# Tuning a minibinder against a Marinomonas HMA domain-containing protein

The target is an HMA domain-containing protein from Marinomonas, and the starting design is a 71-residue, three-helix minibinder. Every structure here is predicted, and every binding change is a model's judgment of those structures, not a measurement.

Target sequence: MDRSAFTNKLSHKFSGVTVENASLVEDALRAYQGVQFVQVKLQKSLIRLNYDVQLTNLDELMDLLAEFDVTKYQRSLWWKWRWRFAKQIEQNIKANAAHVPHCCGKAPSSARRR

Starting design: HEFEELREIAFELLDELIELAEQQGSLNPNAMEMFEEMRRYIRRMKSIREAREFISFLRFIIRQKRAAQQQ

This is the structural model for those sequences.
Amino acid sequence: MDRSAFTNKLSHKFSGVTVENASLVEDALRAYQGVQFVQVKLQKSLIRLNYDVQLTNLDELMDLLAEFDVTKYQRSLWWKWRWRFAKQIEQNIKANAAHVPHCCGKAPSSARRR
Amino acid sequence: HEFEELREIAFELLDELIELAEQQGSLNPNAMEMFEEMRRYIRRMKSIREAREFISFLRFIIRQKRAAQQQ
């Protein structure tokens, strides 16, 4: 019954984090239901988060950040792809927490061509 | 040559990532579109440095998806 089995870890670049709001952002995230760890790295514009997928999700946390005019960085393909993978991982952990078997259904073969 | 070998490694890693997405039930139409974008990116890489960095990126993502599967 390890709570870490439901923990998702995010490390992502964000716009809008400043020296003026970093403490407030950290405090708001730490106080939010299900958030277990917060670290804002101002120099790199990174936020590191650990949260319980049974209690919250990325969409809710992004809505909270929007109150501070803090938004995820999406200006490069790599950061866009990184975010899409973060969402996939959250969904996978949620599915495991619900004890729903991952049905390995058919994947289109075209997704694997070179 | 070394660049073409790195490109092949990147394609192999992308195939591994697609297999993981399939196993984890996350291979939907949006994910397939993203993987096609990534495949086009691998074809267009222009330097050894870019290829090495993208390989590192792919390995990082694979590690994250495998860790989530083990939880």

The binder lies along a target helix. Its Met34, Met38, Tyr41, Phe54 and Phe57 surround the target's Trp81, with the last three also meeting Trp78. Binder Leu17, Phe35 and Ile61 gather around target Phe85. Each round modifies the parent sequence, the best binder so far.

## Round 1

With Ile61Glu and Gln71Ile, predicted affinity is lower. In helix 3, Glu61 still meets target Phe85, but a carboxylate probably suits that ring poorly. At the tail, Ile71 loses glutamine's hydrogen bond to the target's Ser4 backbone and only grazes Ala5. The parent stays.

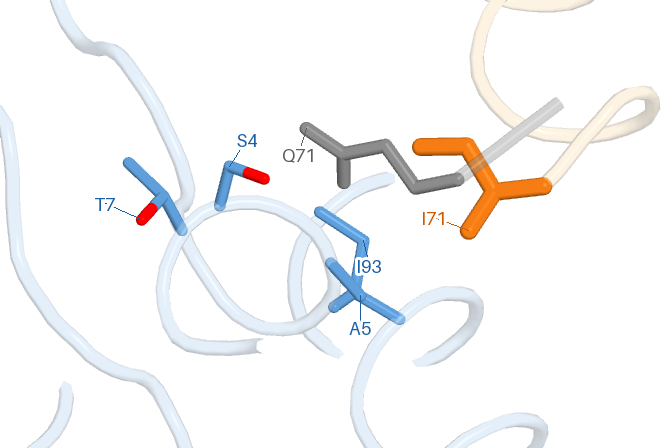
Gln71Ile near target Ser4, Ala5, Thr7 and Ile93, with the old side chain gray, the new one orange and the target blue. Dashes in these pictures mark polar contacts in a single prediction; the text follows the consensus of the predictions, so the two can differ.

## Round 2

Leu27Met, Asn30Lys and Arg39Glu score far below the parent and are dropped. The model cannot confidently place this variant. Only Asn30 had a lasting contact, a backbone hydrogen bond with target Arg84, whose charge might repel an incoming lysine.

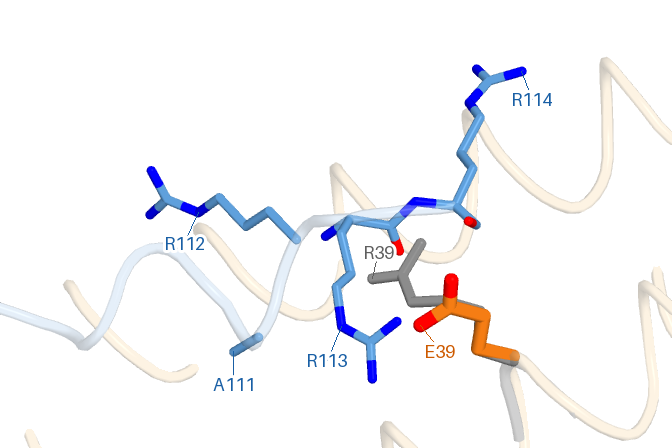
Arg39Glu overlaid on the parent's pose, beside target Ala111 to Arg114.

## Round 3

Glu12His, Glu19Gln and Arg39Leu make binding far less likely, by the model, and are discarded. The binder's placement becomes uncertain. None of the original residues consistently touches the target, so contacts do not explain this.

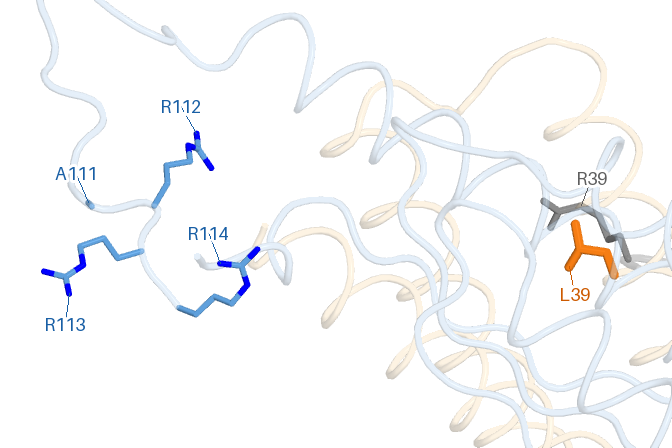
Arg39Leu with target Ala111 to Arg114.

## Round 4

The combination of Phe11Tyr, Ser26Ala and Glu36Arg is computed to be unfavorable, leaving the parent in place. Positions 11 and 36 remain outside the interface. In the loop, Ala26 only brushes target Gln88, where serine rested, and binder Gln71 loses target Ser4 and Ala5.

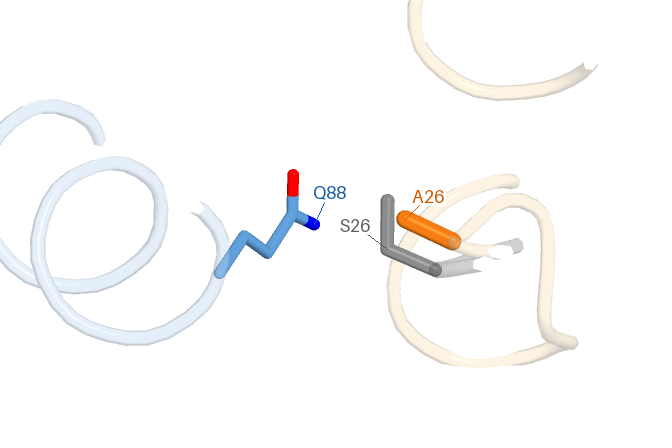
Ser26Ala beside target Gln88.

## Round 5

Gln24Lys, Arg39Asn and Glu53Tyr give much lower predicted affinity and are rejected. The binder docks differently: Lys24 gives up glutamine's contact with target Asn92, and position 53 moves from target Trp78 to Phe85. Asn39 stays off the interface.

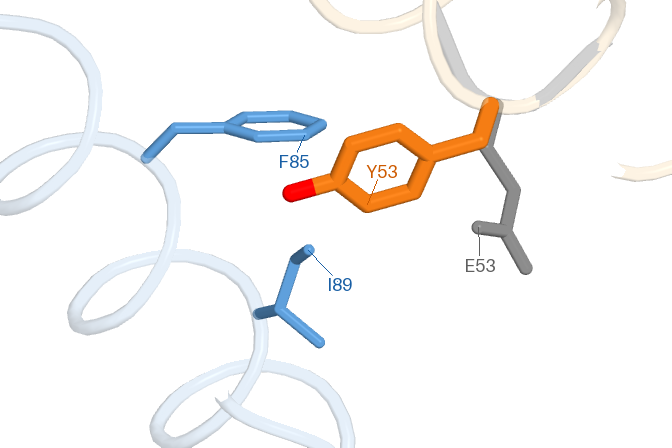
Glu53Tyr near target Phe85 and Ile89, with the old binder overlaid on the new pose.

## Round 6

Ile18Met with Met38Phe scores far below the parent, which is retained. No reliable binding arrangement emerges. Ile18 lies outside the interface, but Met38 in helix 2 touches target Trp81 and Phe85, where a rigid ring may fit less well than flexible methionine.

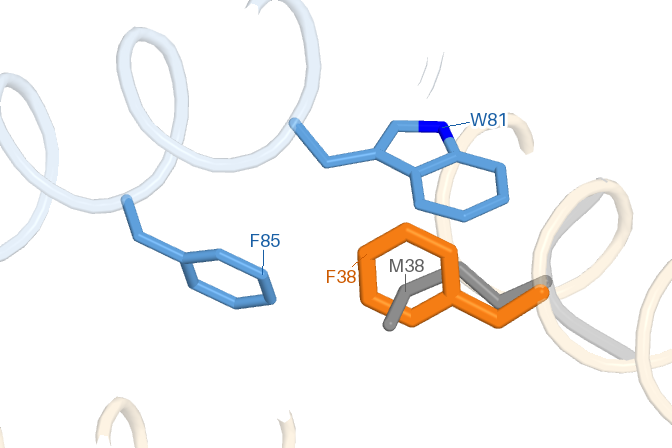
Met38Phe overlaid on the parent's pose, with target Trp81 and Phe85.

## Round 7

Met34Leu, Glu36Tyr and Arg43Gln are computed to be strongly unfavorable and are set aside. Docking is again uncertain. Of the three, only Met34 had lasting contacts, spanning target Trp81, Arg84 and Phe85, and branched leucine may lack that reach.

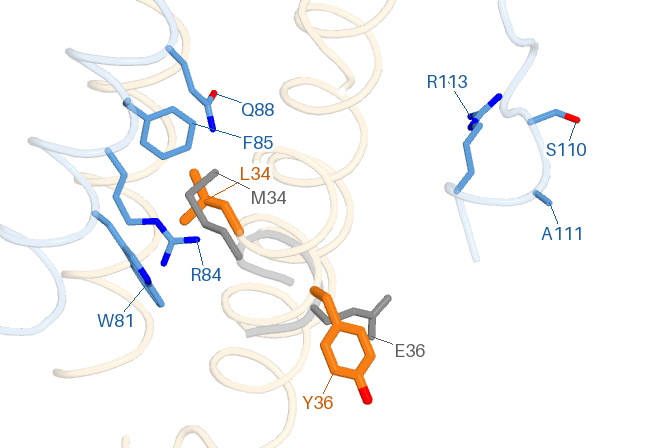
Met34Leu and Glu36Tyr with target residues including Trp81, Arg84, Phe85 and Arg113.

## Round 8

Predicted affinity falls steeply with Phe35Met and Met38Gln, so neither is kept. The model finds no convincing placement. Both original residues touch target Phe85, and Met38 also meets Trp81. Losing a ring while adding a polar amide plausibly weakens this hydrophobic cluster.

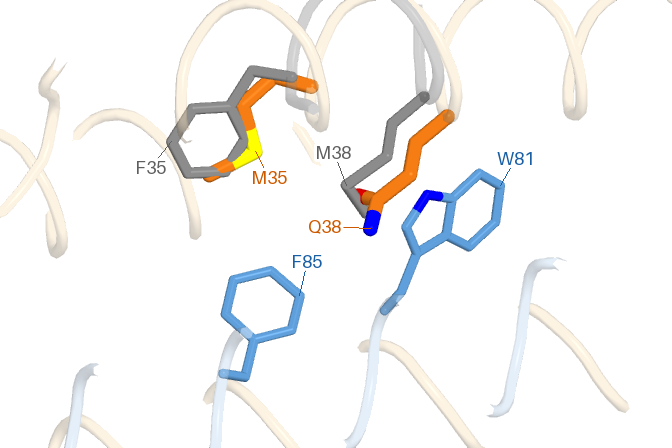
Met38Gln and Phe35Met beside target Trp81 and Phe85.

## Round 9

Glu8Asn, Glu53Tyr and Lys65Leu score below the parent and go no further. Position 8 stays off the interface, and Tyr53 keeps glutamate's contact with target Trp78. Leu65 still meets target Phe85 and Ile89 but cannot make lysine's hydrogen bond to Gln88. Binder Gln24 and Gln71 also lose their contacts.

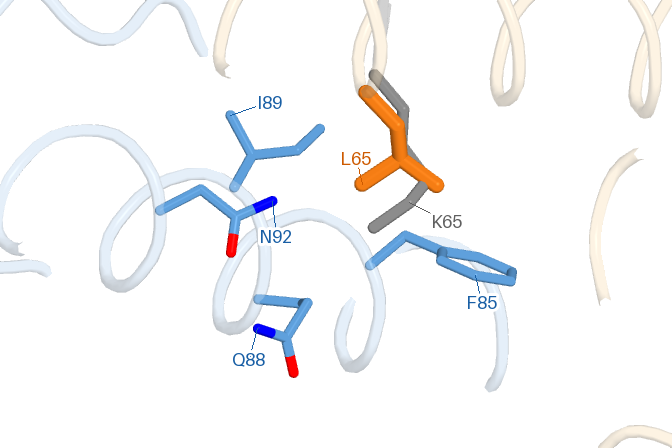
Lys65Leu among target Phe85, Gln88, Ile89 and Asn92.

## Round 10

A variant with Leu17Asp and Phe35Leu is much less likely to bind, by the model, and is dropped. Its position is unresolved. Both original side chains lean against target Phe85, so adding charge and trimming a ring probably strips away nonpolar cover.

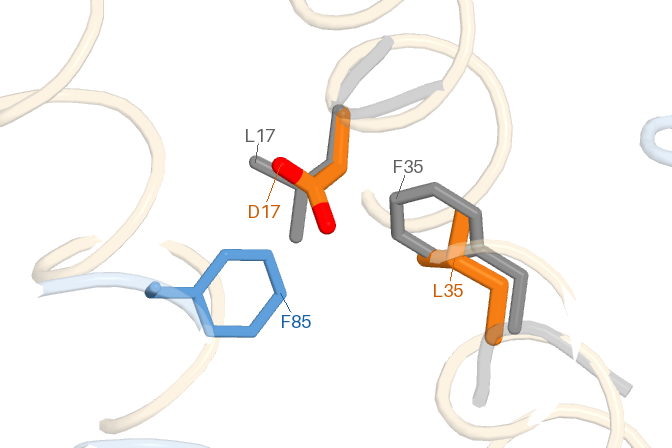
Leu17Asp and Phe35Leu overlaid on the parent's pose, around target Phe85.

## Round 11

Gln24Leu, Arg39Pro and Phe60Tyr score far below the parent, which stands. Previously Gln24 touched target Asn92 and Phe60 lay against Arg82, but the variant has no dependable placement. Proline could also disrupt helix 2.

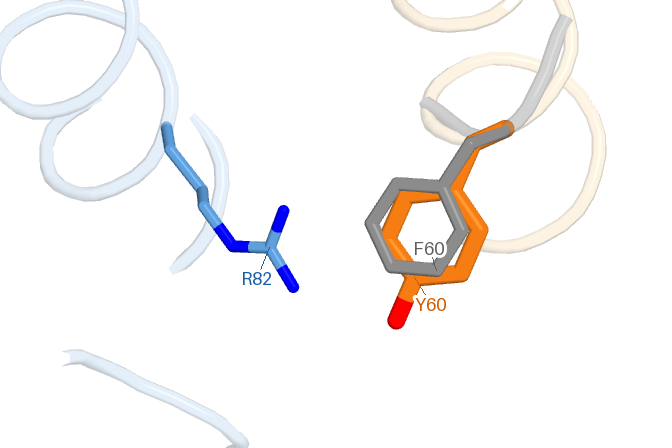
Phe60Tyr overlaid on the parent's pose, beside target Arg82.

## Round 12

For Leu17Asp, Glu36Lys and Gln64Leu, predicted affinity is far lower, and the parent remains. The complex is poorly defined. Glu36 was outside the interface and Gln64 only skimmed target Lys9 and Ile89. As in round 10, aspartate beside target Phe85 is a suspect.

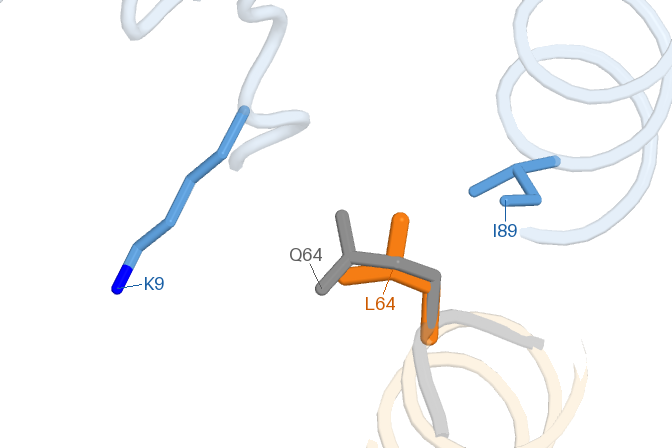
Gln64Leu overlaid on the parent's pose, near target Lys9 and Ile89.

## Round 13

Leu17Met and Arg39Ala are computed to be highly unfavorable and are not adopted. Met17 retains leucine's contact with target Phe85, and position 39 still has no lasting partner, so the contacts leave the drop unexplained.

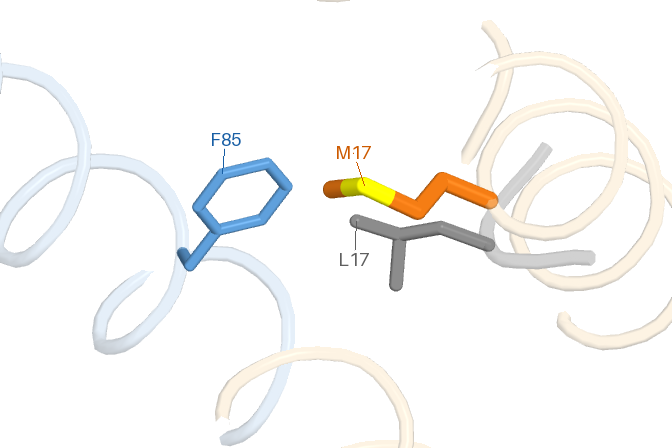
Leu17Met beside target Phe85.

## Round 14

Glu19Val, Ser26Ala and Gln64Arg raise predicted affinity, and all three enter the parent sequence. Where glutamine only skimmed the surface, Arg64 hydrogen-bonds to Asn8 and the Lys9 backbone on a target strand, and lies against Ile89. Arginine's length and hydrogen-bond donors seem well suited here, though its effect is not isolated. Val19 now grazes target Arg112, and Ala26 keeps the contact with Gln88.

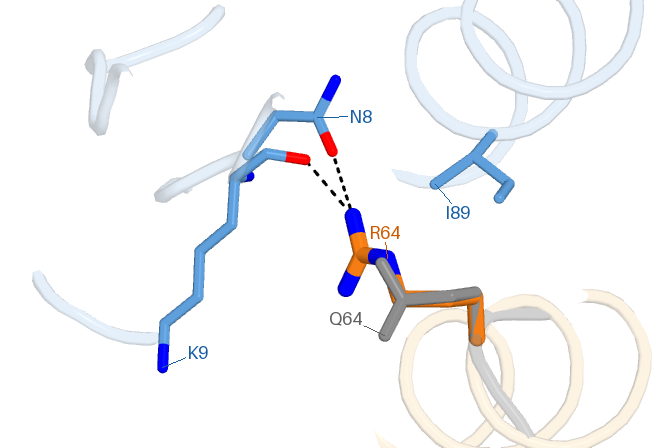
Gln64Arg with target Asn8, Lys9 and Ile89.

## Round 15

Ala31Ser, Phe60Met and Ile61Lys score far below the new parent and are discarded. The binder shifts: Ser31 presses closer to target Gln88, position 60 trades Arg82 for Trp78, and Lys61 sets a charged side chain against Phe85. Despite a new salt bridge from binder Asp15 to target Arg113, there are losses: binder Gln24, Asn30 and Met34 part from target Asn92, Arg84 and Trp81, respectively.

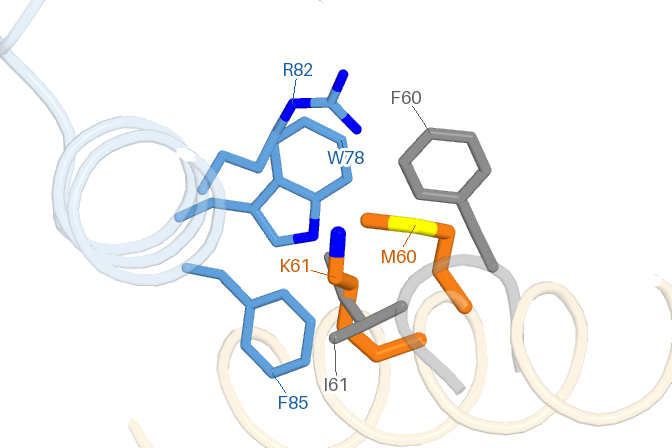
Phe60Met and Ile61Lys with target Trp78, Arg82 and Phe85.

## Round 16

With Ile61Tyr and Ala68Val, the binder is more likely to bind, by the model, and both are carried forward. Tyr61 extends isoleucine's contact with target Phe85 to Arg82 and Ile89. Val68 keeps target Ile93, rests against Asn92, and exchanges a backbone hydrogen bond with Asn92 for one with Asn96. These larger, uncharged side chains may fill the interface better.

The binder shifts too, with its Gln24 hydrogen-bonding to target Asn92 and its Phe57 reaching Phe85. Binder Phe60 leaves target Arg82, Lys65 leaves Ile89, and Gln71 loses a hydrogen bond to the Thr7 backbone.

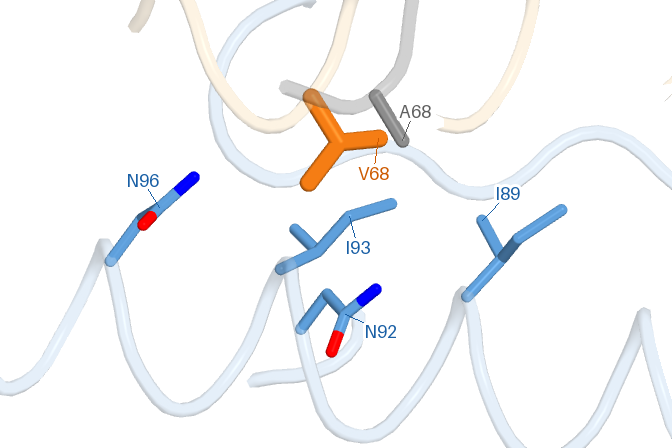
Ala68Val among target Ile89, Asn92, Ile93 and Asn96.

## Round 17

Ala21Leu, Tyr41Phe and Glu53Arg lower predicted affinity sharply, so the parent is kept. Leu21 gains target Gln88 and Arg53 stays against Trp78. Phe41 touches both target tryptophans but lacks the hydroxyl that hydrogen-bonded to Trp78, one plausible cost. Binder Gln24, Phe35 and Tyr61 also lose target Asn92, Phe85 and Ile89, respectively.

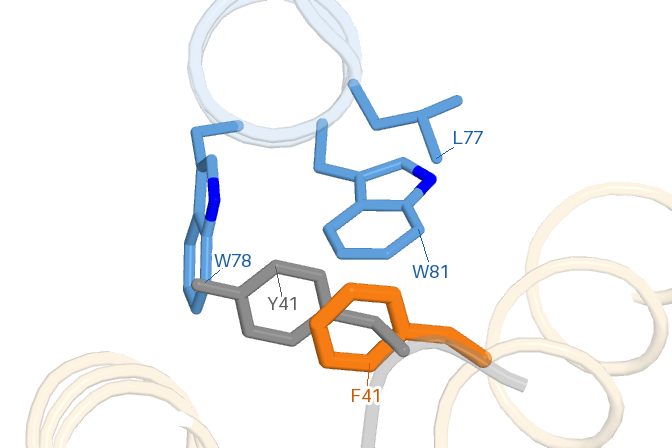
Tyr41Phe beside target Leu77, Trp78 and Trp81.

## What this target wants

The best design comes from round 16 and carries Glu19Val, Ser26Ala, Ile61Tyr, Gln64Arg and Ala68Val. It scores far above the start, with a confidently predicted interface.

Final design: HEFEELREIAFELLDELIVLAEQQGALNPNAMEMFEEMRRYIRRMKSIREAREFISFLRFYIRRKRAVQQQ

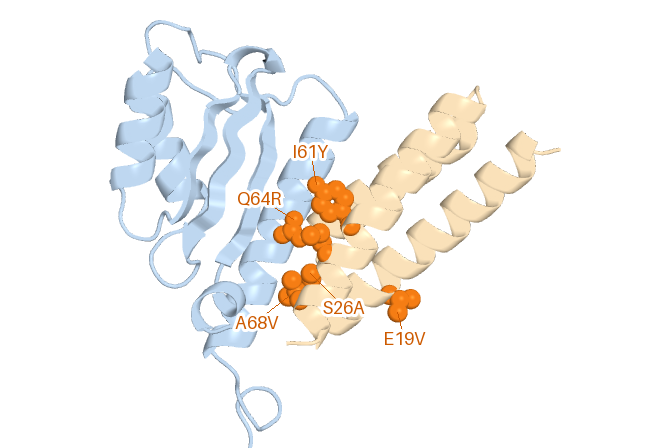
The final complex, with the target pale blue, the binder pale orange and side chains that differ from the start as orange spheres.

The predictions favor hydrophobic and aromatic cover for target Trp78, Trp81 and Phe85, supplied by binder Leu17, Met34, Phe35, Met38, Tyr41, Phe54 and Phe57. They also favor a large uncharged ring at binder position 61 and a compact hydrophobic residue at 68, near target Ile93.

Around this core, the favored design has hydrogen-bonding side chains: binder Glu37 for target Trp81, Tyr41 for Trp78, Gln24 for Asn92, Lys65 for Gln88 and Arg64 for Asn8.

The predictions discourage charge at binder positions 17 and 61 and replacing Met34 or Met38. Every variant lacking binder Arg39 also scores far lower, for reasons its contacts do not reveal. Because replacements always come in groups, these preferences remain inferences about the individual positions.